# Mutations in a minibinder against an Oscillospiraceae peptidase

The target is a peptidase from an Oscillospiraceae bacterium, possibly a single domain of it.

Target sequence: MAKMILSSCDFRNSESAKCIYDHLPLPVDQCKVLYFPNEKATEGAIKSKKFHQRLSEFGFSKENIYVFNYFSPAEFDVNTHIDVIYISGGNTFGTMKRIKESGAETIILDCISHGAMYIGGSAGAHIASRSIHHVAKYDHDTYGLTDFSGLCLLDGVLICHYSNLREKDYIALIEAGEQNVIKLQDQDYIVFDI

Starting binder sequence: IRRPLADLRFLSDDDELVRIVEYNNGDGAREIVLLRRSDGSVLALVFDSNGELVRSVEFPPGERDPAVRIIAVLAAEAARRRRR

Computed backbone of the complex, before any changes:
Amino acid sequence: MAKMILSSCDFRNSESAKCIYDHLPLPVDQCKVLYFPNEKATEGAIKSKKFHQRLSEFGFSKENIYVFNYFSPAEFDVNTHIDVIYISGGNTFGTMKRIKESGAETIILDCISHGAMYIGGSAGAHIASRSIHHVAKYDHDTYGLTDFSGLCLLDGVLICHYSNLREKDYIALIEAGEQNVIKLQDQDYIVFDI
Amino acid sequence: IRRPLADLRFLSDDDELVRIVEYNNGDGAREIVLLRRSDGSVLALVFDSNGELVRSVEFPPGERDPAVRIIAVLAAEAARRRRR
Repeated sequence: MAKMILSSCDFRNSESAKCIYDHLPLPVDQCKVLYFPNEKATEGAIKSKKFHQRLSEFGFSKENIYVFNYFSPAEFDVNTHIDVIYISGGNTFGTMKRIKESGAETIILDCISHGAMYIGGSAGAHIASRSIHHVAKYDHDTYGLTDFSGLCLLDGVLICHYSNLREKDYIALIEAGEQNVIKLQDQDYIVFDI
Repeated sequence: IRRPLADLRFLSDDDELVRIVEYNNGDGAREIVLLRRSDGSVLALVFDSNGELVRSVEFPPGERDPAVRIIAVLAAEAARRRRR
């Protein structure tokens, strides 16, 4: 069964990173990873070695790193075997907009259906849920997105980077009737079979 | 899971494994085993990093997603403990 690891900080916190490494299906330097950059990545950055270098610092071998190009989605060969889907930080709405408009959602879900592990940090954790609408209270300048559905890998909503400052957001969700609200502090993570 | 389910004598042979979930709240890793009972209810068993059962919660039949519910409850409890 595929696994999903959701956290506030993914590889950027020692506790969530250890969880990720402990659950990889292969040694990290043998895993094929498909990385989805955040909403600010230019096509130039995607075509450069920037993200290959970044992921190699986490231990992936550069030849096994695939960076999704939202601007030219057909560059990704859909027959490529992928061990890990990785989506990290950035603006949740901007990243999800790129995913929906490029057709990447179908690619992500197809990889997962063939056993790929999903690693979501911060924005990548939020988009795994049923909906990202609750995140709108943090960022109103993303109203260009008309479909707030997430990847629907989890029937609930997350508050990443939780602290006392976000308790009011938690209370608002509970009062609006959401039963399944998960608070993730910077070191926190969850692991699901999907 | 780190400990075989057979060691848990209160489990029925009819209990069916639904899902294994992990959660970390800063107090160490938790492993959560969800079992469907014959009446349709779901029993969530929470183990600490030493394999000790530290909590159990039963959800009625038809609960939409007890795995997410139990994680949400545990996360809220851990946050309250750290503030105290």

All structures and binding effects described here are computed predictions, not experimental measurements.

## 1. p.Ala79Met

The helix mutation p.Ala79Met ranks about level with the starting design, which remains the template, the best design so far and the basis of the next variant. Neither version settles reliably on the target, so no contact can be assigned to the longer side chain.

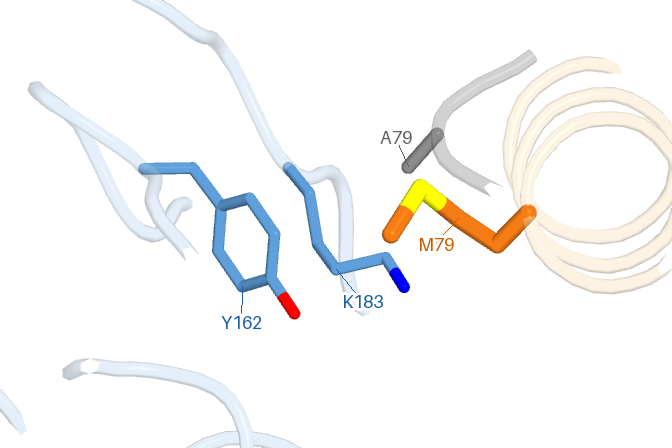
The site of p.Ala79Met, with the old side chain in gray, the new one in orange, and target Tyr162 and Lys183 in blue. Only one of the repeated predictions is pictured each time, with dashes for its possible hydrogen bonds; the description keeps to bonds found in a majority of the models.

## 2. p.Ala72Tyr

With p.Ala72Tyr, in the same helix, the design is predicted to bind worse, and alanine stays. The binder's placement is uncertain both before and after, leaving the cost of the aromatic ring unexplained.

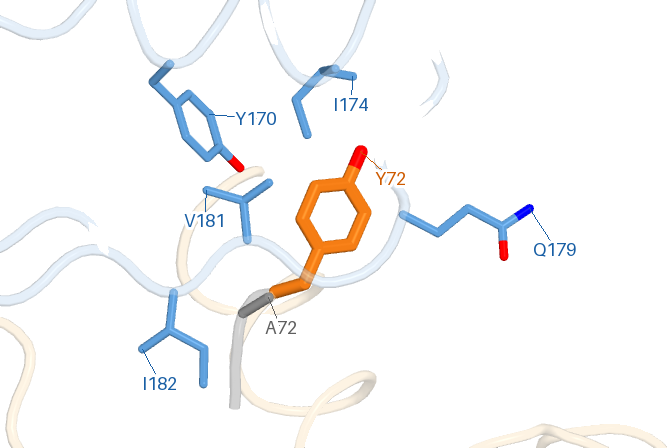
Mutation p.Ala72Tyr with target Tyr170, Ile174, Gln179, Val181 and Ile182.

## 3. p.Asn24Ile

In the binder's first strand, p.Asn24Ile leaves the ranking essentially unchanged and is not adopted. Exchanging a polar amide for a branched hydrocarbon still yields no well-defined complex.

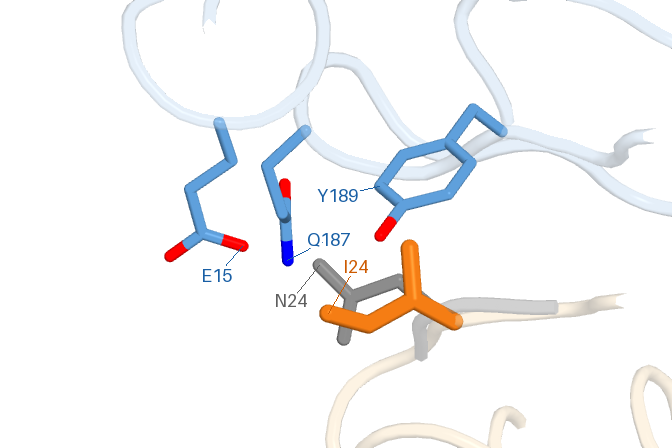
Mutation p.Asn24Ile with target Glu15, Gln187 and Tyr189.

## 4. p.Asp65Trp

The loop variant p.Asp65Trp ranks lower, so the template stands. A small acidic group gives way to a bulky indole, but without a dependable docking position for either design, the loss cannot be traced to a contact.

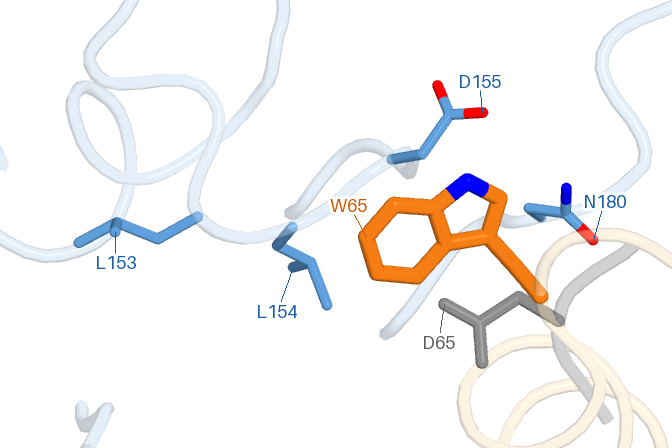
Mutation p.Asp65Trp with target Leu153, Leu154, Asp155 and Asn180.

## 5. p.Glu22Leu

The first-strand variant p.Glu22Leu is predicted to bind far better and becomes the template. The binder now takes up a definite position: its Leu22 rests against target His23 and Val191 and forms a backbone-to-backbone hydrogen bond with that valine, as paired β-strands do. Glutamate has the same backbone groups, so the likely advantage lies in the side chain. Leucine can cover a nonpolar surface without the cost of stripping water from a charge.

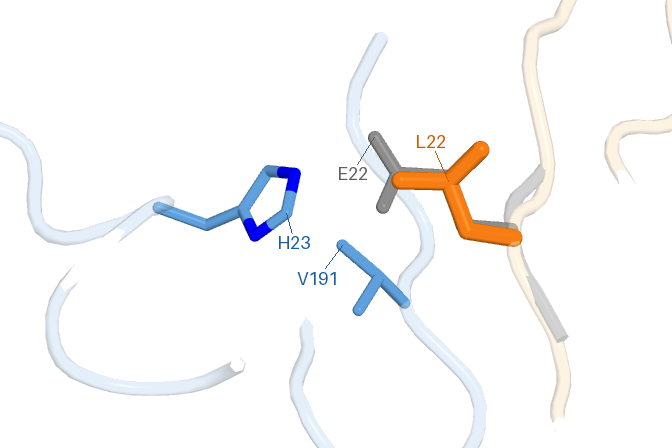
Mutation p.Glu22Leu with target His23 and Val191.

## 6. p.Ala72Leu

Back in the helix, p.Ala72Leu ranks higher and is carried forward. Both alanine and leucine touch target Asn180, so the gain may reflect fuller packing against the same neighbor. Tyrosine may have been too bulky here, although it was tried before the binder had a settled position.

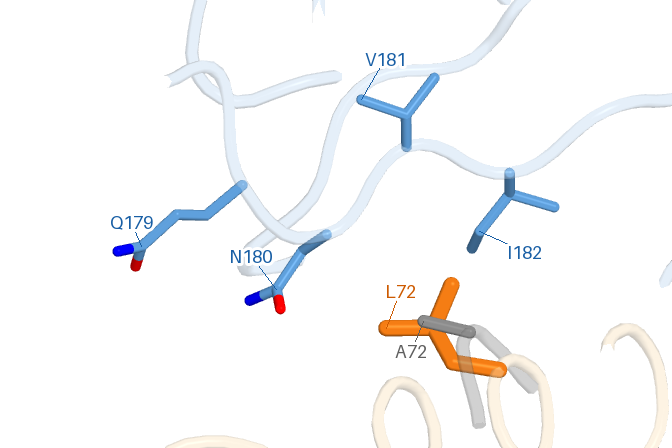
Mutation p.Ala72Leu with target Gln179, Asn180, Val181 and Ile182.

## 7. p.Val68Gly

The helix variant p.Val68Gly is expected to be a far weaker binder and is discarded. Binder Val68 nestles among target Leu154, Asp155, Asn180 and Ile182, whereas the glycine variant cannot be placed with confidence. Removing the side chain probably empties this site, and glycine's flexibility may also loosen the helix.

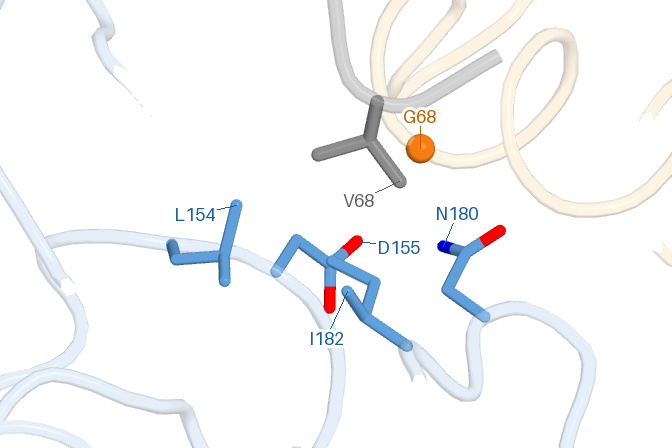
Mutation p.Val68Gly with target Leu154, Asp155, Asn180 and Ile182.

## 8. p.Leu22Glu

The reversion p.Leu22Glu ranks far lower, and leucine is retained. With a carboxylate replacing the hydrocarbon that lay against target His23 and Val191, the complex again becomes ill-defined. Even with binder Leu72 present, the modelled interface appears to depend on nonpolar packing at this strand position.

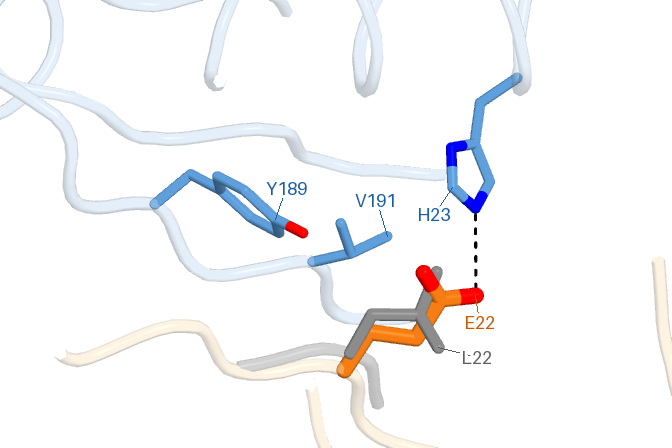
Mutation p.Leu22Glu with target His23, Tyr189 and Val191.

## 9. p.Asp65Lys

Reversing a loop charge with p.Asp65Lys gives a variant predicted to bind far worse, and it is dropped. Binder Asp65 lies against target Asp155 and hydrogen-bonds to its backbone; with lysine, no reliable binding mode emerges. A positive charge beside an acidic residue might look attractive, but aspartate presumably accepts its bond from a backbone NH, which lysine's ammonium group cannot do.

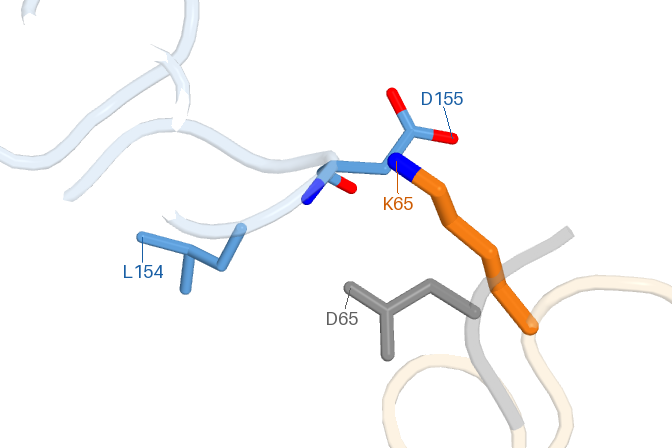
Mutation p.Asp65Lys, with the variant overlaid on the template's pose, and target Leu154 and Asp155.

## 10. p.Ile71Val

The helix mutation p.Ile71Val ranks far lower, so isoleucine stays. Either side chain meets target Ile182 and Ile190, and these unchanged partners do not account for so large a drop. One possibility is that valine, a carbon smaller, fills the hydrophobic space too loosely.

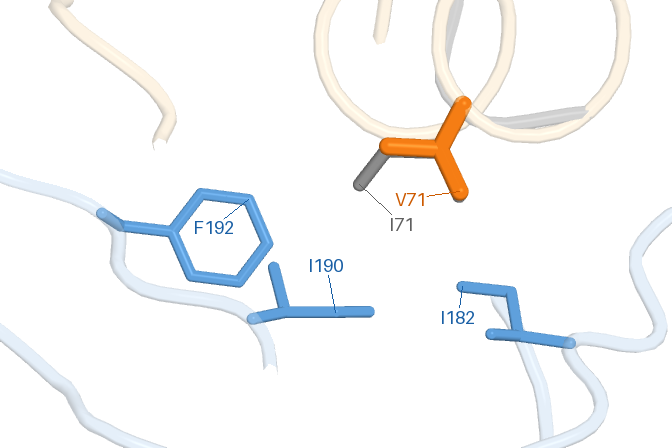
Mutation p.Ile71Val with target Ile182, Ile190 and Phe192.

## 11. p.Arg64Glu

A weaker binder is expected from the loop mutation p.Arg64Glu, which is not kept. Binder Arg64 leans on target Asp155 and forms a salt bridge with it, while glutamate puts a negative charge near that same carboxylate. Attraction plausibly turns into repulsion, and binder Val68 also loses touch with target Ile182.

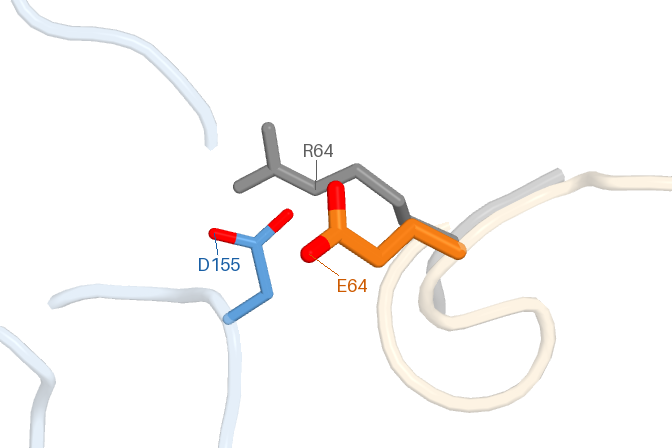
Mutation p.Arg64Glu with target Asp155.

## 12. p.Asp65Ser

Variant p.Asp65Ser ranks lower and leaves the template as it is. Serine hydrogen-bonds to target Asp155, but aspartate's packing and its bond to that residue's backbone are gone. Elsewhere, binder Leu72 reaches target Ile182 while binder Ile20 parts from target Ile194. With tryptophan, lysine and serine all ranking below aspartate, this loop position seems to suit a short carboxylate.

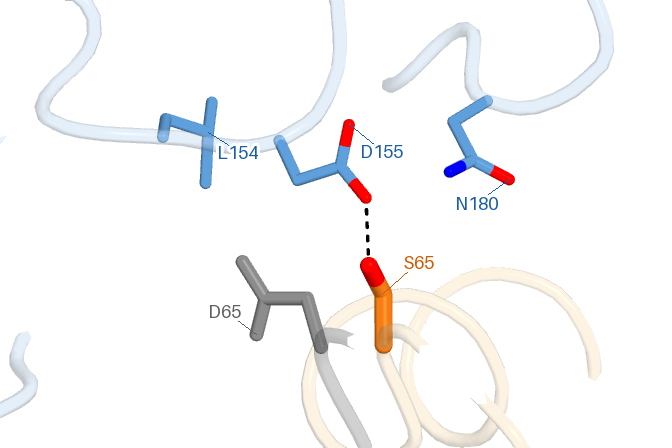
Mutation p.Asp65Ser with target Leu154, Asp155 and Asn180.

## 13. p.Ile20Arg

The strand variant p.Ile20Arg is predicted to bind better and takes over as the template. Like isoleucine, arginine pairs its backbone with that of target Asp193 and lies against target Ile194, so the contacts offer no clear cause. A general attraction toward the acidic Asp193 could contribute, though no salt bridge from this position appears.

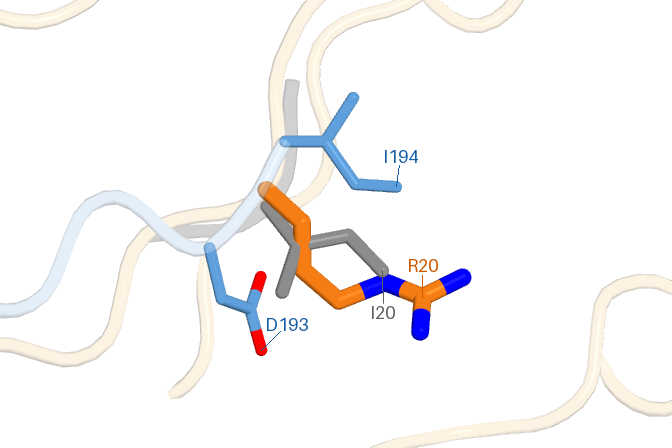
Mutation p.Ile20Arg with target Asp193 and Ile194.

## 14. p.Ala67Thr

With p.Ala67Thr in the helix, the design ranks far lower, and alanine is kept. Alanine only grazes target Phe192, and threonine just brushes target Leu154, but contacts change elsewhere. Binder Arg19 gives up target Met1 and its bonds to the backbone of target Ala2 and Ile194, bonding to that of Asp193 instead. Binder Asn24 gains a bond to the backbone of target Gln187, and binder Asp65 comes near the like charge of target Asp155. The β-branched side chain may fit poorly in this helix and disturb the wider interface.

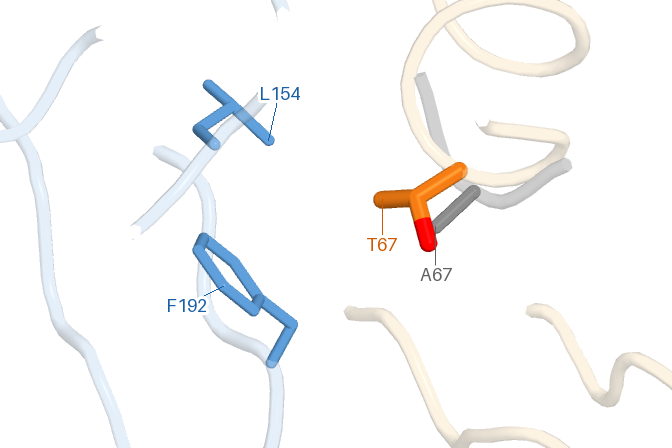
Mutation p.Ala67Thr with target Leu154 and Phe192.

## 15. p.Asn24His

The strand mutation p.Asn24His is expected to give a stronger binder and enters the template. Histidine preserves the backbone pairing and packing with target Tyr189 and adds a hydrogen bond to target Asp188, which in turn loses its bond to the backbone of binder Gly26. The imidazole may be the better partner for this acid. Isoleucine could offer no such side-chain bond, though it was tested before the binder had a defined position.

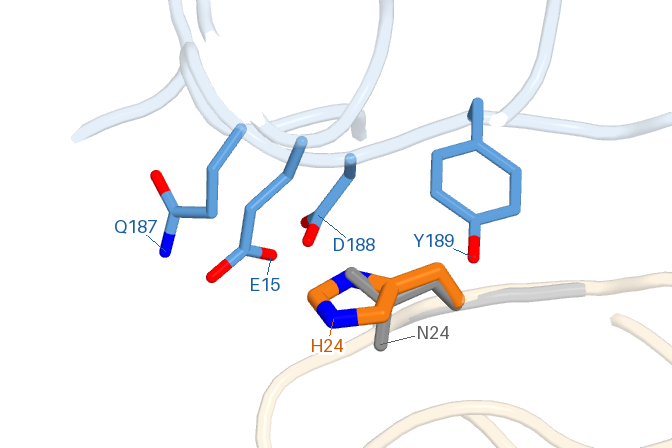
Mutation p.Asn24His with target Glu15, Gln187, Asp188 and Tyr189.

## 16. p.Arg69Asp

The helix variant p.Arg69Asp is predicted to bind far worse and is set aside. Arginine's hydrogen bond to target Asn180 disappears, and the new carboxylate sits near target Asp155, probably repelling it. The binder shifts: its Tyr23 gains contact with target Ile182, but its Leu17, Arg19 and Arg64 lose their packing against target Ile194, Met1 and Asp155, respectively.

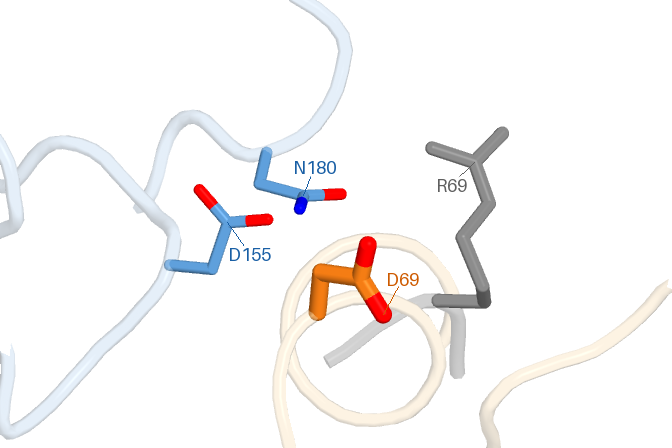
Mutation p.Arg69Asp, with the old binder overlaid on the new pose, and target Asp155 and Asn180.

## 17. p.Arg19Ala

Shortening a strand side chain with p.Arg19Ala ranks far lower, so arginine remains. Binder Arg19 stretches along target Met1 and Phe192 and hydrogen-bonds to the backbone of target Ala2 and Ile194, linking both ends of the target chain. Alanine touches only Ile194.

The salt bridge from binder Arg2 to target Asp193 also goes, as does the packing of binder Arg20 and Arg64 against target Ile194 and Asp155. New contacts from binder Ile1, Gly26 and Ile71 to target Val191, Asp188 and Phe192, respectively, apparently cannot make up for arginine's reach and hydrogen bonding.

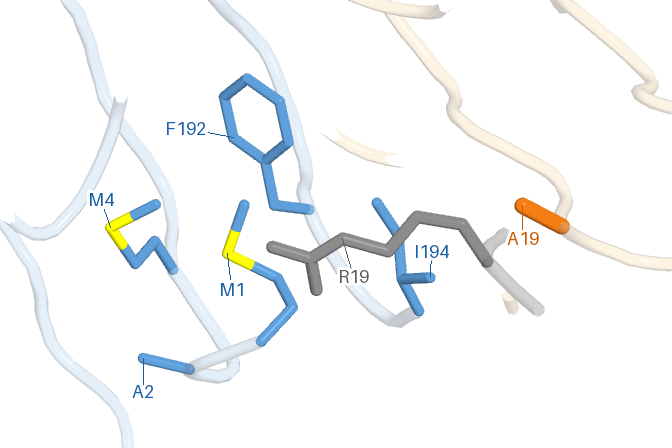
Mutation p.Arg19Ala with target Met1, Ala2, Met4, Phe192 and Ile194.

## The resulting design

The best design overall is variant 15, which carries p.Ile20Arg/p.Glu22Leu/p.Asn24His/p.Ala72Leu. It ranks far higher than the start, and its interface is predicted with confidence.

Final binder sequence: IRRPLADLRFLSDDDELVRRVLYHNGDGAREIVLLRRSDGSVLALVFDSNGELVRSVEFPPGERDPAVRIILVLAAEAARRRRR

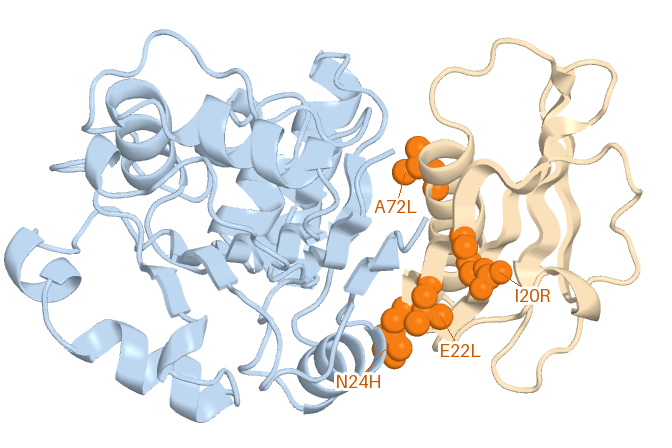
The whole final complex, with the target in pale blue, the binder in pale orange, and side chains that differ from the start as orange spheres.

## What this target wants from a binder

The predictions favor a strand whose backbone pairs with target Tyr189, Val191 and Asp193 through binder positions 24, 22 and 20. Position 22 calls for a nonpolar side chain such as leucine, which in the final model lies against target Tyr189 and Val191. Histidine suits position 24, where it bonds to target Asp188. Arginine is favored at 19, where it reaches both target termini, and at 20 for less evident reasons.

In the binder's helix, the models prefer aliphatic Val68, Ile71 and Leu72 over the target patch formed by Leu154, Asn180, Ile182 and Ile190, with a small Ala67 and a hydrogen-bonding Arg69 alongside. In the preceding loop, binder Arg64 pairs with the charge of target Asp155, while binder Asp65 engages its backbone.

The predictions argue against acidic residues at binder positions 22, 64 and 69, against shortening the side chains at 19, 68 and 71, against threonine at 67, and against replacing Asp65, even with a charge that looks complementary to the target.